# Antibody substitutions against an HTH hxlR-type domain-containing protein

The target, an HTH hxlR-type domain-containing protein from the TACK group: MIDLSSKLRFLFGKGVIETIFYIAEFKKAGYYELYRQGFVVSRQAFSGILKVLEENGIAERKLIENRPPRVEYSLTGKGKEIAASLKHLNGIV

The starting Fv (H: heavy, L: light, each numbered sequentially): VH: EVQLQESGPSLVKPSQTLSLTCSVTGDSVTRNARSWIRKFPGNKLEYMGYIQPFGGTVYHPSLKSRISITRDTSKNQYYLQLNSVTTEDTATYYCASPVKFVWGAGTTVTVSS VL: DIVLTQSPATLSVTPGDSVSLSCRASQSIDNDLHWYQQKSHESPRLLIKYASTLESGIPSRFSGSGSGTDFTLSINSVETEDFGMYFCQQVFMALGTFGGGTKLEIK

The two are predicted to dock like this:
Amino acid sequence: MIDLSSKLRFLFGKGVIETIFYIAEFKKAGYYELYRQGFVVSRQAFSGILKVLEENGIAERKLIENRPPRVEYSLTGKGKEIAASLKHLNGIV
Amino acid sequence: EVQLQESGPSLVKPSQTLSLTCSVTGDSVTRNARSWIRKFPGNKLEYMGYIQPFGGTVYHPSLKSRISITRDTSKNQYYLQLNSVTTEDTATYYCASPVKFVWGAGTTVTVSS
Amino acid sequence: DIVLTQSPATLSVTPGDSVSLSCRASQSIDNDLHWYQQKSHESPRLLIKYASTLESGIPSRFSGSGSGTDFTLSINSVETEDFGMYFCQQVFMALGTFGGGTKLEIK
Repeated sequence: MIDLSSKLRFLFGKGVIETIFYIAEFKKAGYYELYRQGFVVSRQAFSGILKVLEENGIAERKLIENRPPRVEYSLTGKGKEIAASLKHLNGIV
Repeated sequence: EVQLQESGPSLVKPSQTLSLTCSVTGDSVTRNARSWIRKFPGNKLEYMGYIQPFGGTVYHPSLKSRISITRDTSKNQYYLQLNSVTTEDTATYYCASPVKFVWGAGTTVTVSS
Repeated sequence: DIVLTQSPATLSVTPGDSVSLSCRASQSIDNDLHWYQQKSHESPRLLIKYASTLESGIPSRFSGSGSGTDFTLSINSVETEDFGMYFCQQVFMALGTFGGGTKLEIK
């Protein structure tokens, strides 16, 4: 019997895979760019997803000092491995 | 430059299905969320729903039993279907791309016998 | 659902007047509010995003303020091209609801 981690269960939460796939597809994305895709019902829920992705080393946040300053998200090495595994799973189910 | 243009009938009979098309140029229809919004006589705006880049849909709760938003990537179009229309569905219908703050010109649909 | 209440419903002014339009939310929406202008037979035009950020190409006589539940669109010295409908939209939820609008008309 395989034990399930809470992190694995989180990945299948509403909007989480879509957020990961979007960042993977476009290599980087801004906070409001991601939120406005509407993968989750509220900005609070969306901020929660990004926080967990960051805390678990799946996504990383970078301040871009342009005019005006903005935040960009990209996948870490771990995040890219997770995205590839999820894409593979998506292709066989 | 992203452009959106609505097309479809201007007159639909009660109990029929209203079907509208949004043609997208300057961007892939799958690049961003794509919305339908309508304006009633009397200037009330209603956000009807949207389709996400990966195909998921979200609909206004009052419309969930009658609405469908779909797309055709090969034509770069997305669609609104609204079933069982009544005269209260008379409105100007807009397709919109909220991430880019782009709206189509709108198409007025009258529901009348 | 988040209800946006705009007031007044109609505002009659003379060009050159300065005006303020109100939008009140039924719950806190932080700064997740947009302001639009819509003239007859046109699509809505974005003026202000996220309560106070002026959209590129919009005249500086337009400004937005507020957060939480109370929001204001201000027009300093109304010009003849400013007459029309003004709507607020909350974007705190993915299905962004609109206010009922304020009609700005010539006195």

All structures and binding outcomes here were computed, not measured.

## H:Y50T

H:Tyr50 in CDR-H2 lay against the target's loop residue Gly38 and hydrogen-bonded to its backbone. Threonine was expected to reduce affinity sharply. It made no stable target contact, probably because its hydroxyl could not reach as far as tyrosine's. The starting design remained the running best.

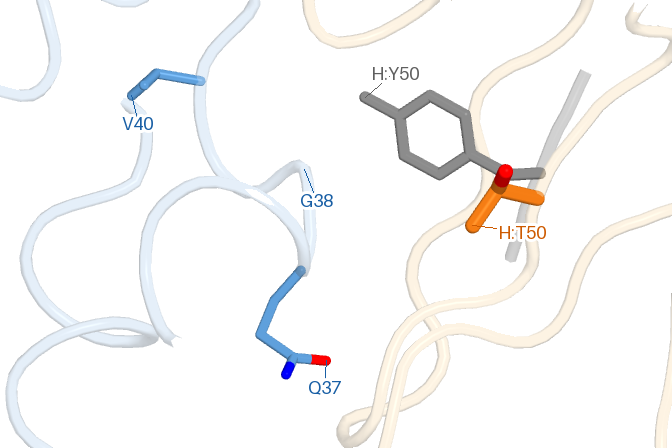
H:Y50T near Gln37, Gly38 and Val40, with the old side chain gray, the new one orange and target residues blue. Throughout, dashed lines are the polar contacts of just the one model drawn; a bond that most other predictions lack is treated as absent in the text.

## L:F92Q

L:Phe92 in CDR-L3 touched target Gln44 and hydrogen-bonded through its backbone to Tyr35 and Arg43. This design was expected to enhance affinity and became the running best. Glutamine kept both backbone bonds but lost the Gln44 contact. A polar side chain may have suited these polar neighbors better than a phenyl ring.

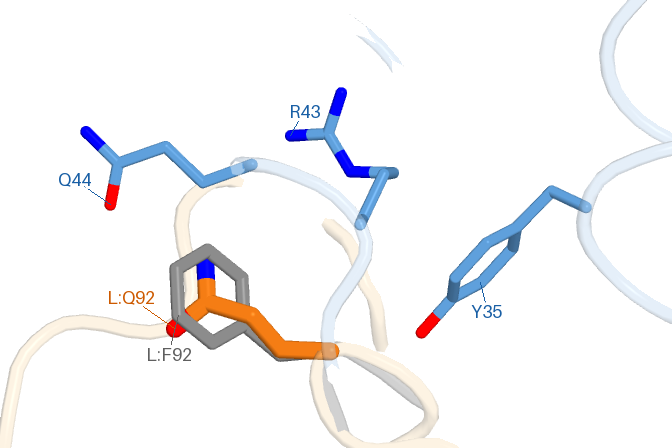
L:F92Q with target Tyr35, Arg43 and Gln44.

## H:F101D

H:Phe101 in CDR-H3 only grazed target Arg36. Aspartate left predicted affinity about the same and was not adopted. It formed no lasting contact, so an acid near this arginine did not guarantee a salt bridge.

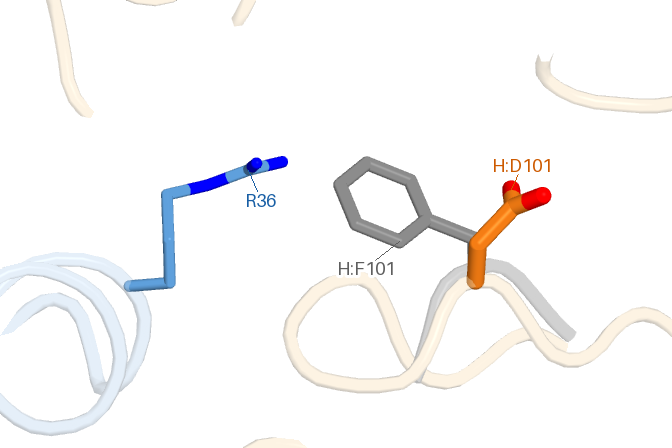
H:F101D with target Arg36.

## H:F54L

H:Phe54 in CDR-H2 rested on target Glu18, Phe21, Tyr22 and Phe39. Little change in affinity was expected from leucine, and phenylalanine stayed. Leucine lost Tyr22 but kept the other three, suggesting that this largely aromatic patch needed hydrophobic bulk more than a ring.

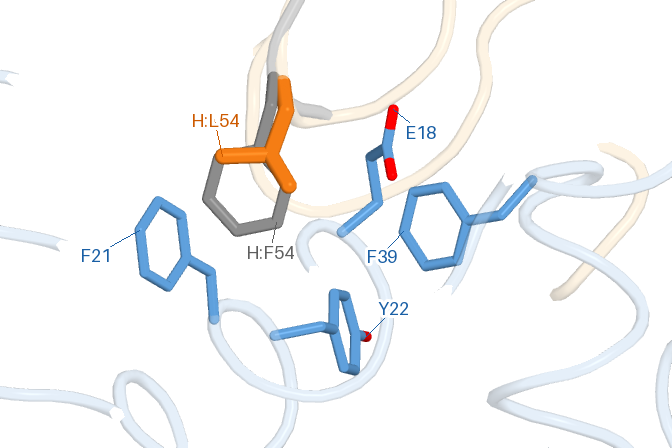
H:F54L with target Glu18, Phe21, Tyr22 and Phe39.

## H:R31P

H:Arg31 in CDR-H1 formed a salt bridge with target Glu33, hydrogen-bonded to Tyr22 and leaned on Phe26. Proline was expected to reduce affinity and was dropped. Only the Phe26 contact survived. H:Phe101 settled against Arg36, but that apparently could not replace two polar interactions.

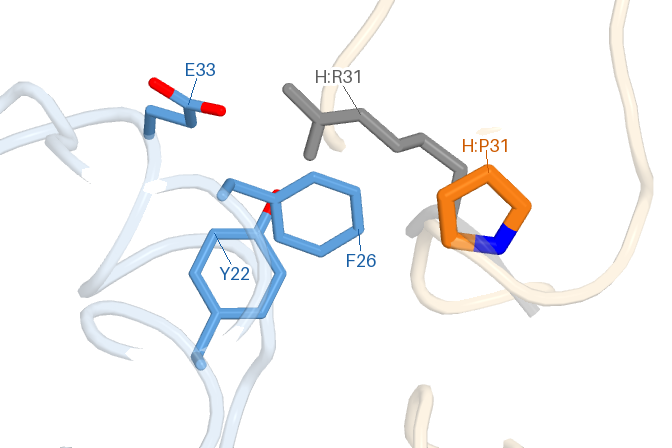
H:R31P with target Tyr22, Phe26 and Glu33.

## H:R31V

Valine next replaced the same arginine, the partner of Tyr22, Phe26 and Glu33. A large reduction in affinity was expected, so arginine stayed. The model could not place this design reliably, leaving its contacts unknown. Both replacements lacked arginine's reach and charge, a plausible shared cause, though not an explanation for valine faring worse.

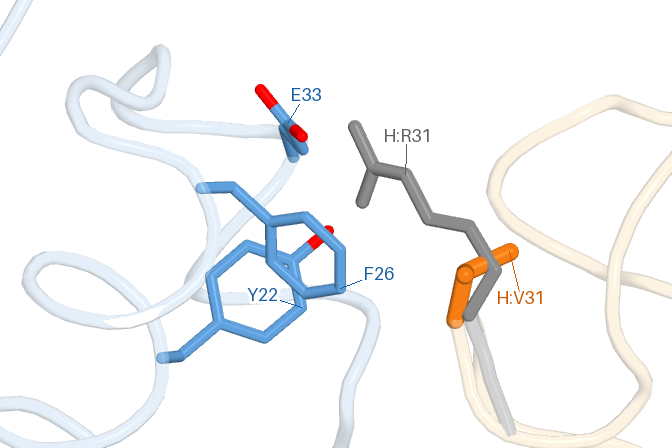
H:R31V laid onto the earlier design's pose, with target Tyr22, Phe26 and Glu33.

## H:P98K

H:Pro98 in CDR-H3 made only marginal contact with target Arg36. With lysine, expected affinity hardly moved, and the running best stood. Both H:Lys98 and H:Phe101 now lay against Arg36, but bringing two positive charges together may have offset the added packing.

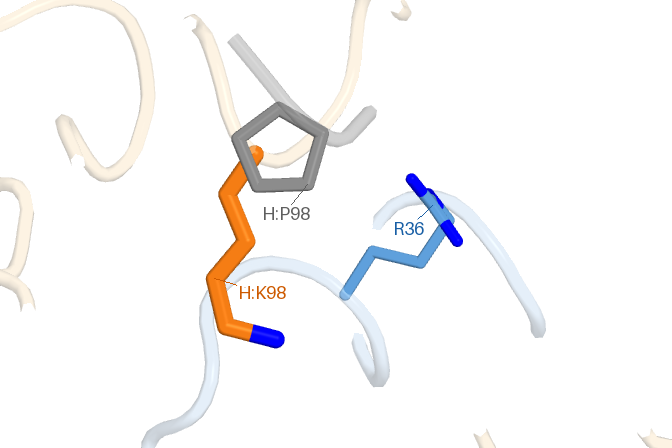
H:P98K with target Arg36.

## L:D32Y

L:Asp32 in CDR-L1 sat against target Arg43 and formed a salt bridge with it. Tyrosine was expected to enhance affinity and joined L:F92Q in the running best. Its ring contacted target Tyr32, Tyr35 and Arg43, while L:Gln92 gained a hydrogen bond to Arg43. Broader packing probably outweighed the lost ion pair, especially as L:Asp30 still supplied a countercharge.

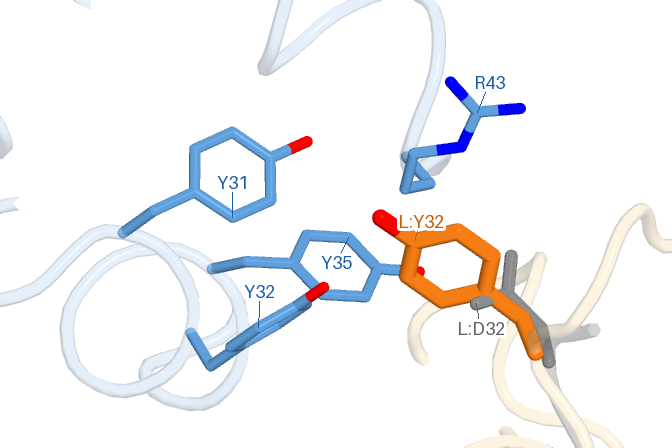
L:D32Y with target Tyr31, Tyr32, Tyr35 and Arg43.

## H:F101D

This substitution was tried again on the updated running best, where H:Phe101 had no persistent target contact. Here it was expected to reduce affinity and was discarded. Aspartate made no stable contact either, but L:Met93 lost a backbone hydrogen bond to target Tyr35. The effect was presumably indirect, perhaps through the packing of the antibody's loops.

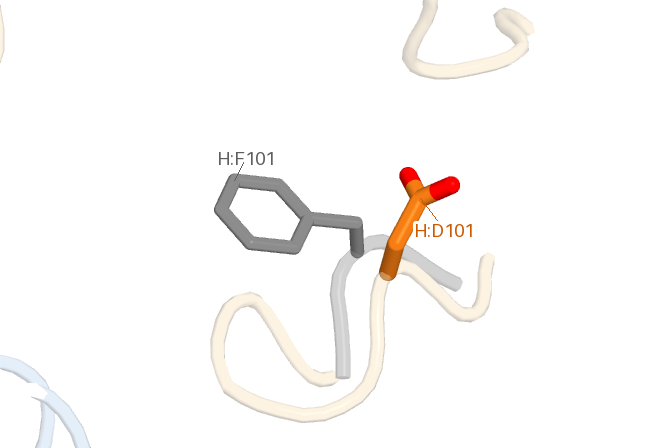
H:F101D, with no target residue close enough to be drawn.

## H:Q52N

H:Gln52 in CDR-H2 touched target Gly38 and Phe39 and hydrogen-bonded to the Gly38 backbone. The shorter asparagine was expected to enhance affinity and was carried forward. It retained only the Phe39 contact, so the contacts did not explain the gain. A smaller amide may simply have fitted more comfortably beside the loop.

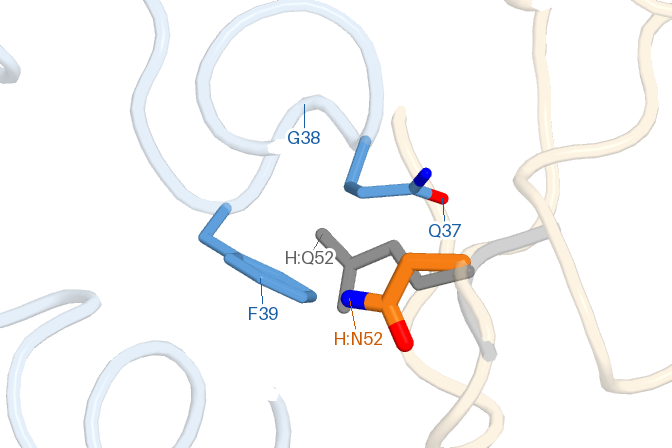
H:Q52N with target Gln37, Gly38 and Phe39.

## H:A33P

H:Ala33 in CDR-H1 nestled against target Gln37 and made a backbone hydrogen bond to it. Proline was expected to reduce affinity greatly and was rejected. It still touched Gln37, but the bond vanished, consistent with proline's lack of a backbone NH. The H:Arg31–Glu33 salt bridge, H:Asn32–Gln37 bond and H:Pro53–Tyr22 contact also disappeared. New contacts from H:Val58 to Val41 and L:Ala94 to Tyr35 apparently could not compensate.

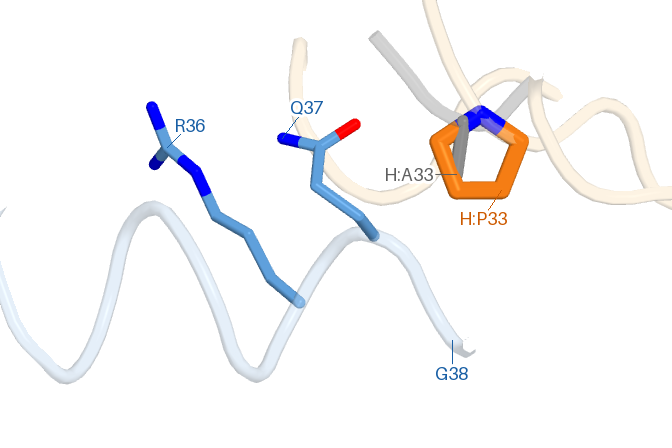
H:A33P with target Arg36, Gln37 and Gly38.

## L:Y32D

This reversion removed L:Tyr32, which by then rested on target Tyr32 and Arg43. Affinity was expected to stay roughly level, and tyrosine was retained. Aspartate regained its salt bridge and L:Asn31 bonded to Arg43, but L:Asp30 and L:Gln92 each lost a polar interaction with that arginine, and L:Met93 lost its Tyr35 bond. Arg43 seemed to have traded partners, and tyrosine's earlier advantage appeared to depend on the surrounding sequence.

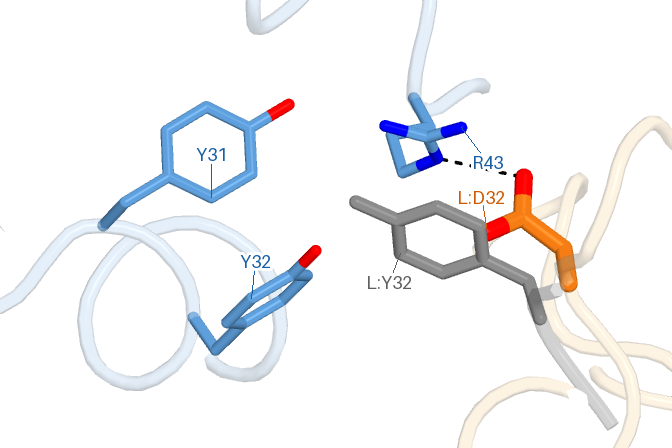
L:Y32D with target Tyr31, Tyr32 and Arg43.

## L:Y50F

L:Tyr50 in CDR-L2 lay against target Tyr32. Removing its hydroxyl was expected to enhance affinity, giving a new running best. Phenylalanine kept the contact, while H:Phe101 now also touched target Tyr32 and L:His34 hydrogen-bonded to it. H:Arg31 added a backbone bond to Tyr22. The less polar ring may have let target Tyr32 settle more snugly between the chains.

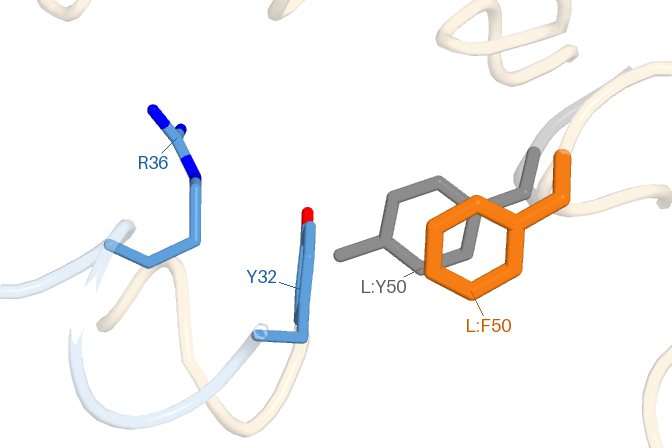
L:Y50F with target Tyr32 and Arg36.

## H:N52V

H:Asn52 touched only target Phe39. A reduction in affinity was expected with valine, which was not kept. The Phe39 contact persisted, and H:Asn32 gained a hydrogen bond to Tyr22, so the contacts offered no clear cause. A branched, nonpolar side chain may have sat poorly beside the loop's polar backbone.

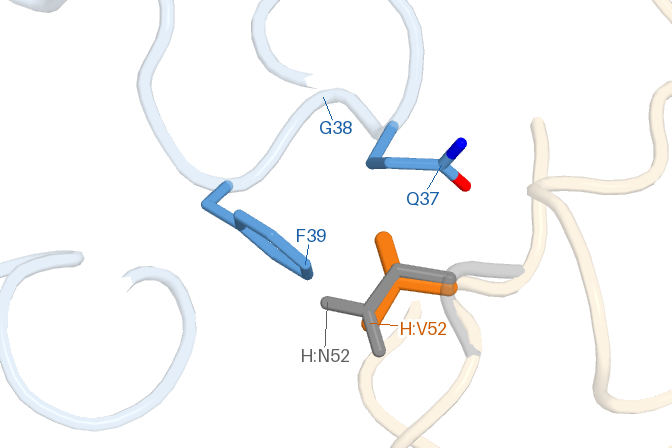
H:N52V with target Gln37, Gly38 and Phe39.

## H:N52Y

Tyrosine was then tried in place of H:Asn52, next to target Phe39. It was expected to reduce affinity substantially, so asparagine remained. The ring touched Gly38 as well as Phe39, and L:Met93 reached Val41. Despite the added contacts, tyrosine was probably too bulky for this spot.

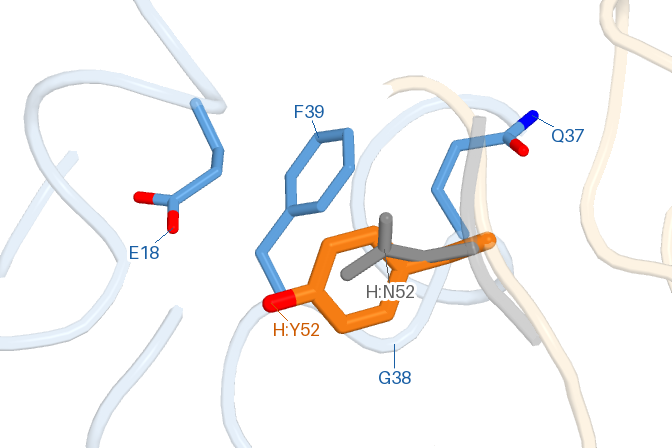
H:N52Y with target Glu18, Gln37, Gly38 and Phe39.

## L:V91D

L:Val91 in CDR-L3 contacted target Arg36 and bonded through its backbone to Tyr35. Aspartate brought no appreciable change in expected affinity, and valine stayed. The acid kept both interactions, formed a salt bridge with Arg36, and touched and hydrogen-bonded to target Tyr32. However, L:His34 lost its bond to that tyrosine. This exchange, plus the cost of removing water from a carboxylate, may have canceled the gains.

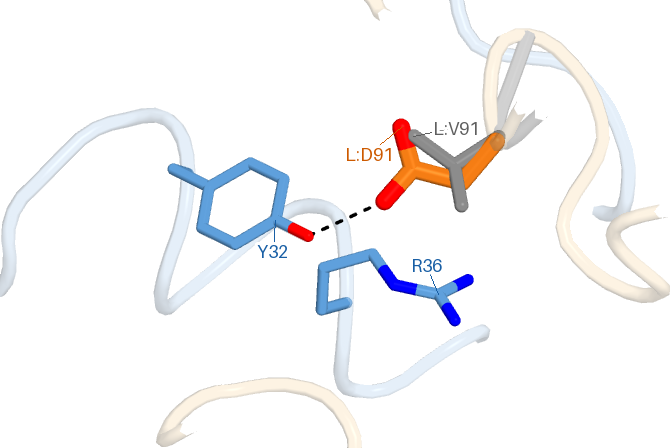
L:V91D with target Tyr32 and Arg36.

## H:N52L

Leucine, similar in shape but nonpolar, replaced H:Asn52 against target Phe39. This design was expected to reduce affinity steeply and was set aside. Leucine still touched Phe39, so the contacts did not account for the drop. Together with glutamine, valine and tyrosine, it suggested that the position favored a side chain both small and polar.

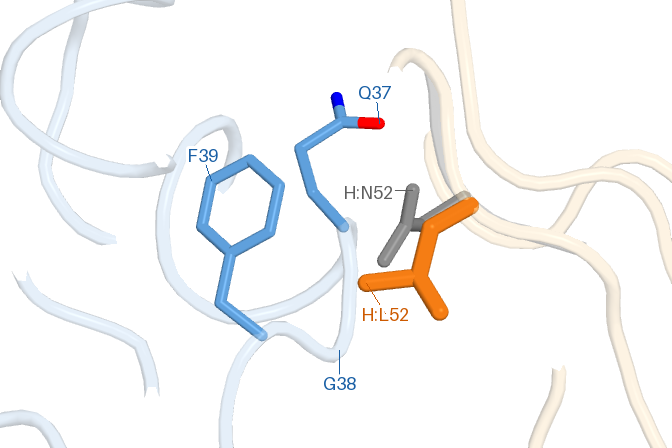
H:N52L with target Gln37, Gly38 and Phe39.

## H:N32T

H:Asn32 in CDR-H1 hydrogen-bonded to target Gln37. Threonine was expected to leave affinity essentially unchanged, and the running best stood. It preserved that bond, although H:Arg31 lost its backbone bond to Tyr22. Either small polar residue seemed able to partner Gln37.

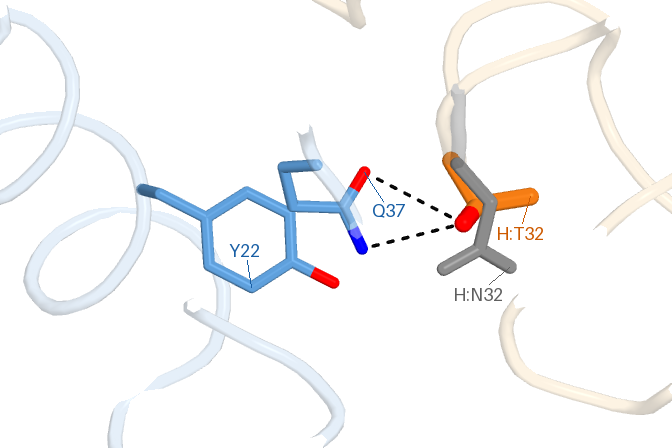
H:N32T with target Tyr22 and Gln37.

## The overall best design

The best design combined L:F92Q, L:D32Y, H:Q52N and L:Y50F. Together they were expected to enhance affinity greatly over the start, with a confidently modelled interface.

Its sequence: VH: EVQLQESGPSLVKPSQTLSLTCSVTGDSVTRNARSWIRKFPGNKLEYMGYINPFGGTVYHPSLKSRISITRDTSKNQYYLQLNSVTTEDTATYYCASPVKFVWGAGTTVTVSS VL: DIVLTQSPATLSVTPGDSVSLSCRASQSIDNYLHWYQQKSHESPRLLIKFASTLESGIPSRFSGSGSGTDFTLSINSVETEDFGMYFCQQVQMALGTFGGGTKLEIK

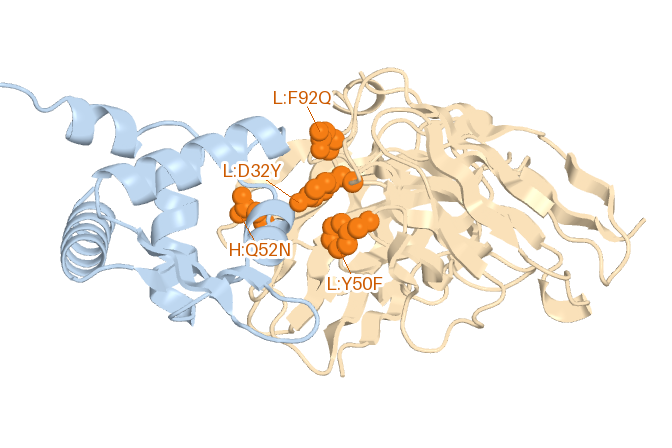
The final complex, with the target pale blue, the binder pale orange and the side chains that differ from the start as orange spheres.

## What this target wants from a binder

On the heavy chain, the predictions favored a long, positive H:Arg31 for Glu33 and Tyr22, a small hydrogen-bonding residue at H:32, and a free backbone NH at H:33 for Gln37. Along the Gly38–Phe39 loop, they favored tyrosine's reach at H:50 and the compact asparagine at H:52. Either phenylalanine or leucine served at H:54.

On the light chain, they favored phenylalanine at L:50 against target Tyr32 and glutamine at L:92 beside Arg43, with CDR-L3's backbone bonding to Tyr35, Val41 and Arg43. Tyrosine at L:32 helped initially, though aspartate later matched it.

The predictions argued against proline or valine at H:31, proline at H:33, threonine at H:50, nonpolar or bulky residues at H:52, and aspartate at H:101. Adding charges near Arg36 brought no predicted benefit, even when a salt bridge formed.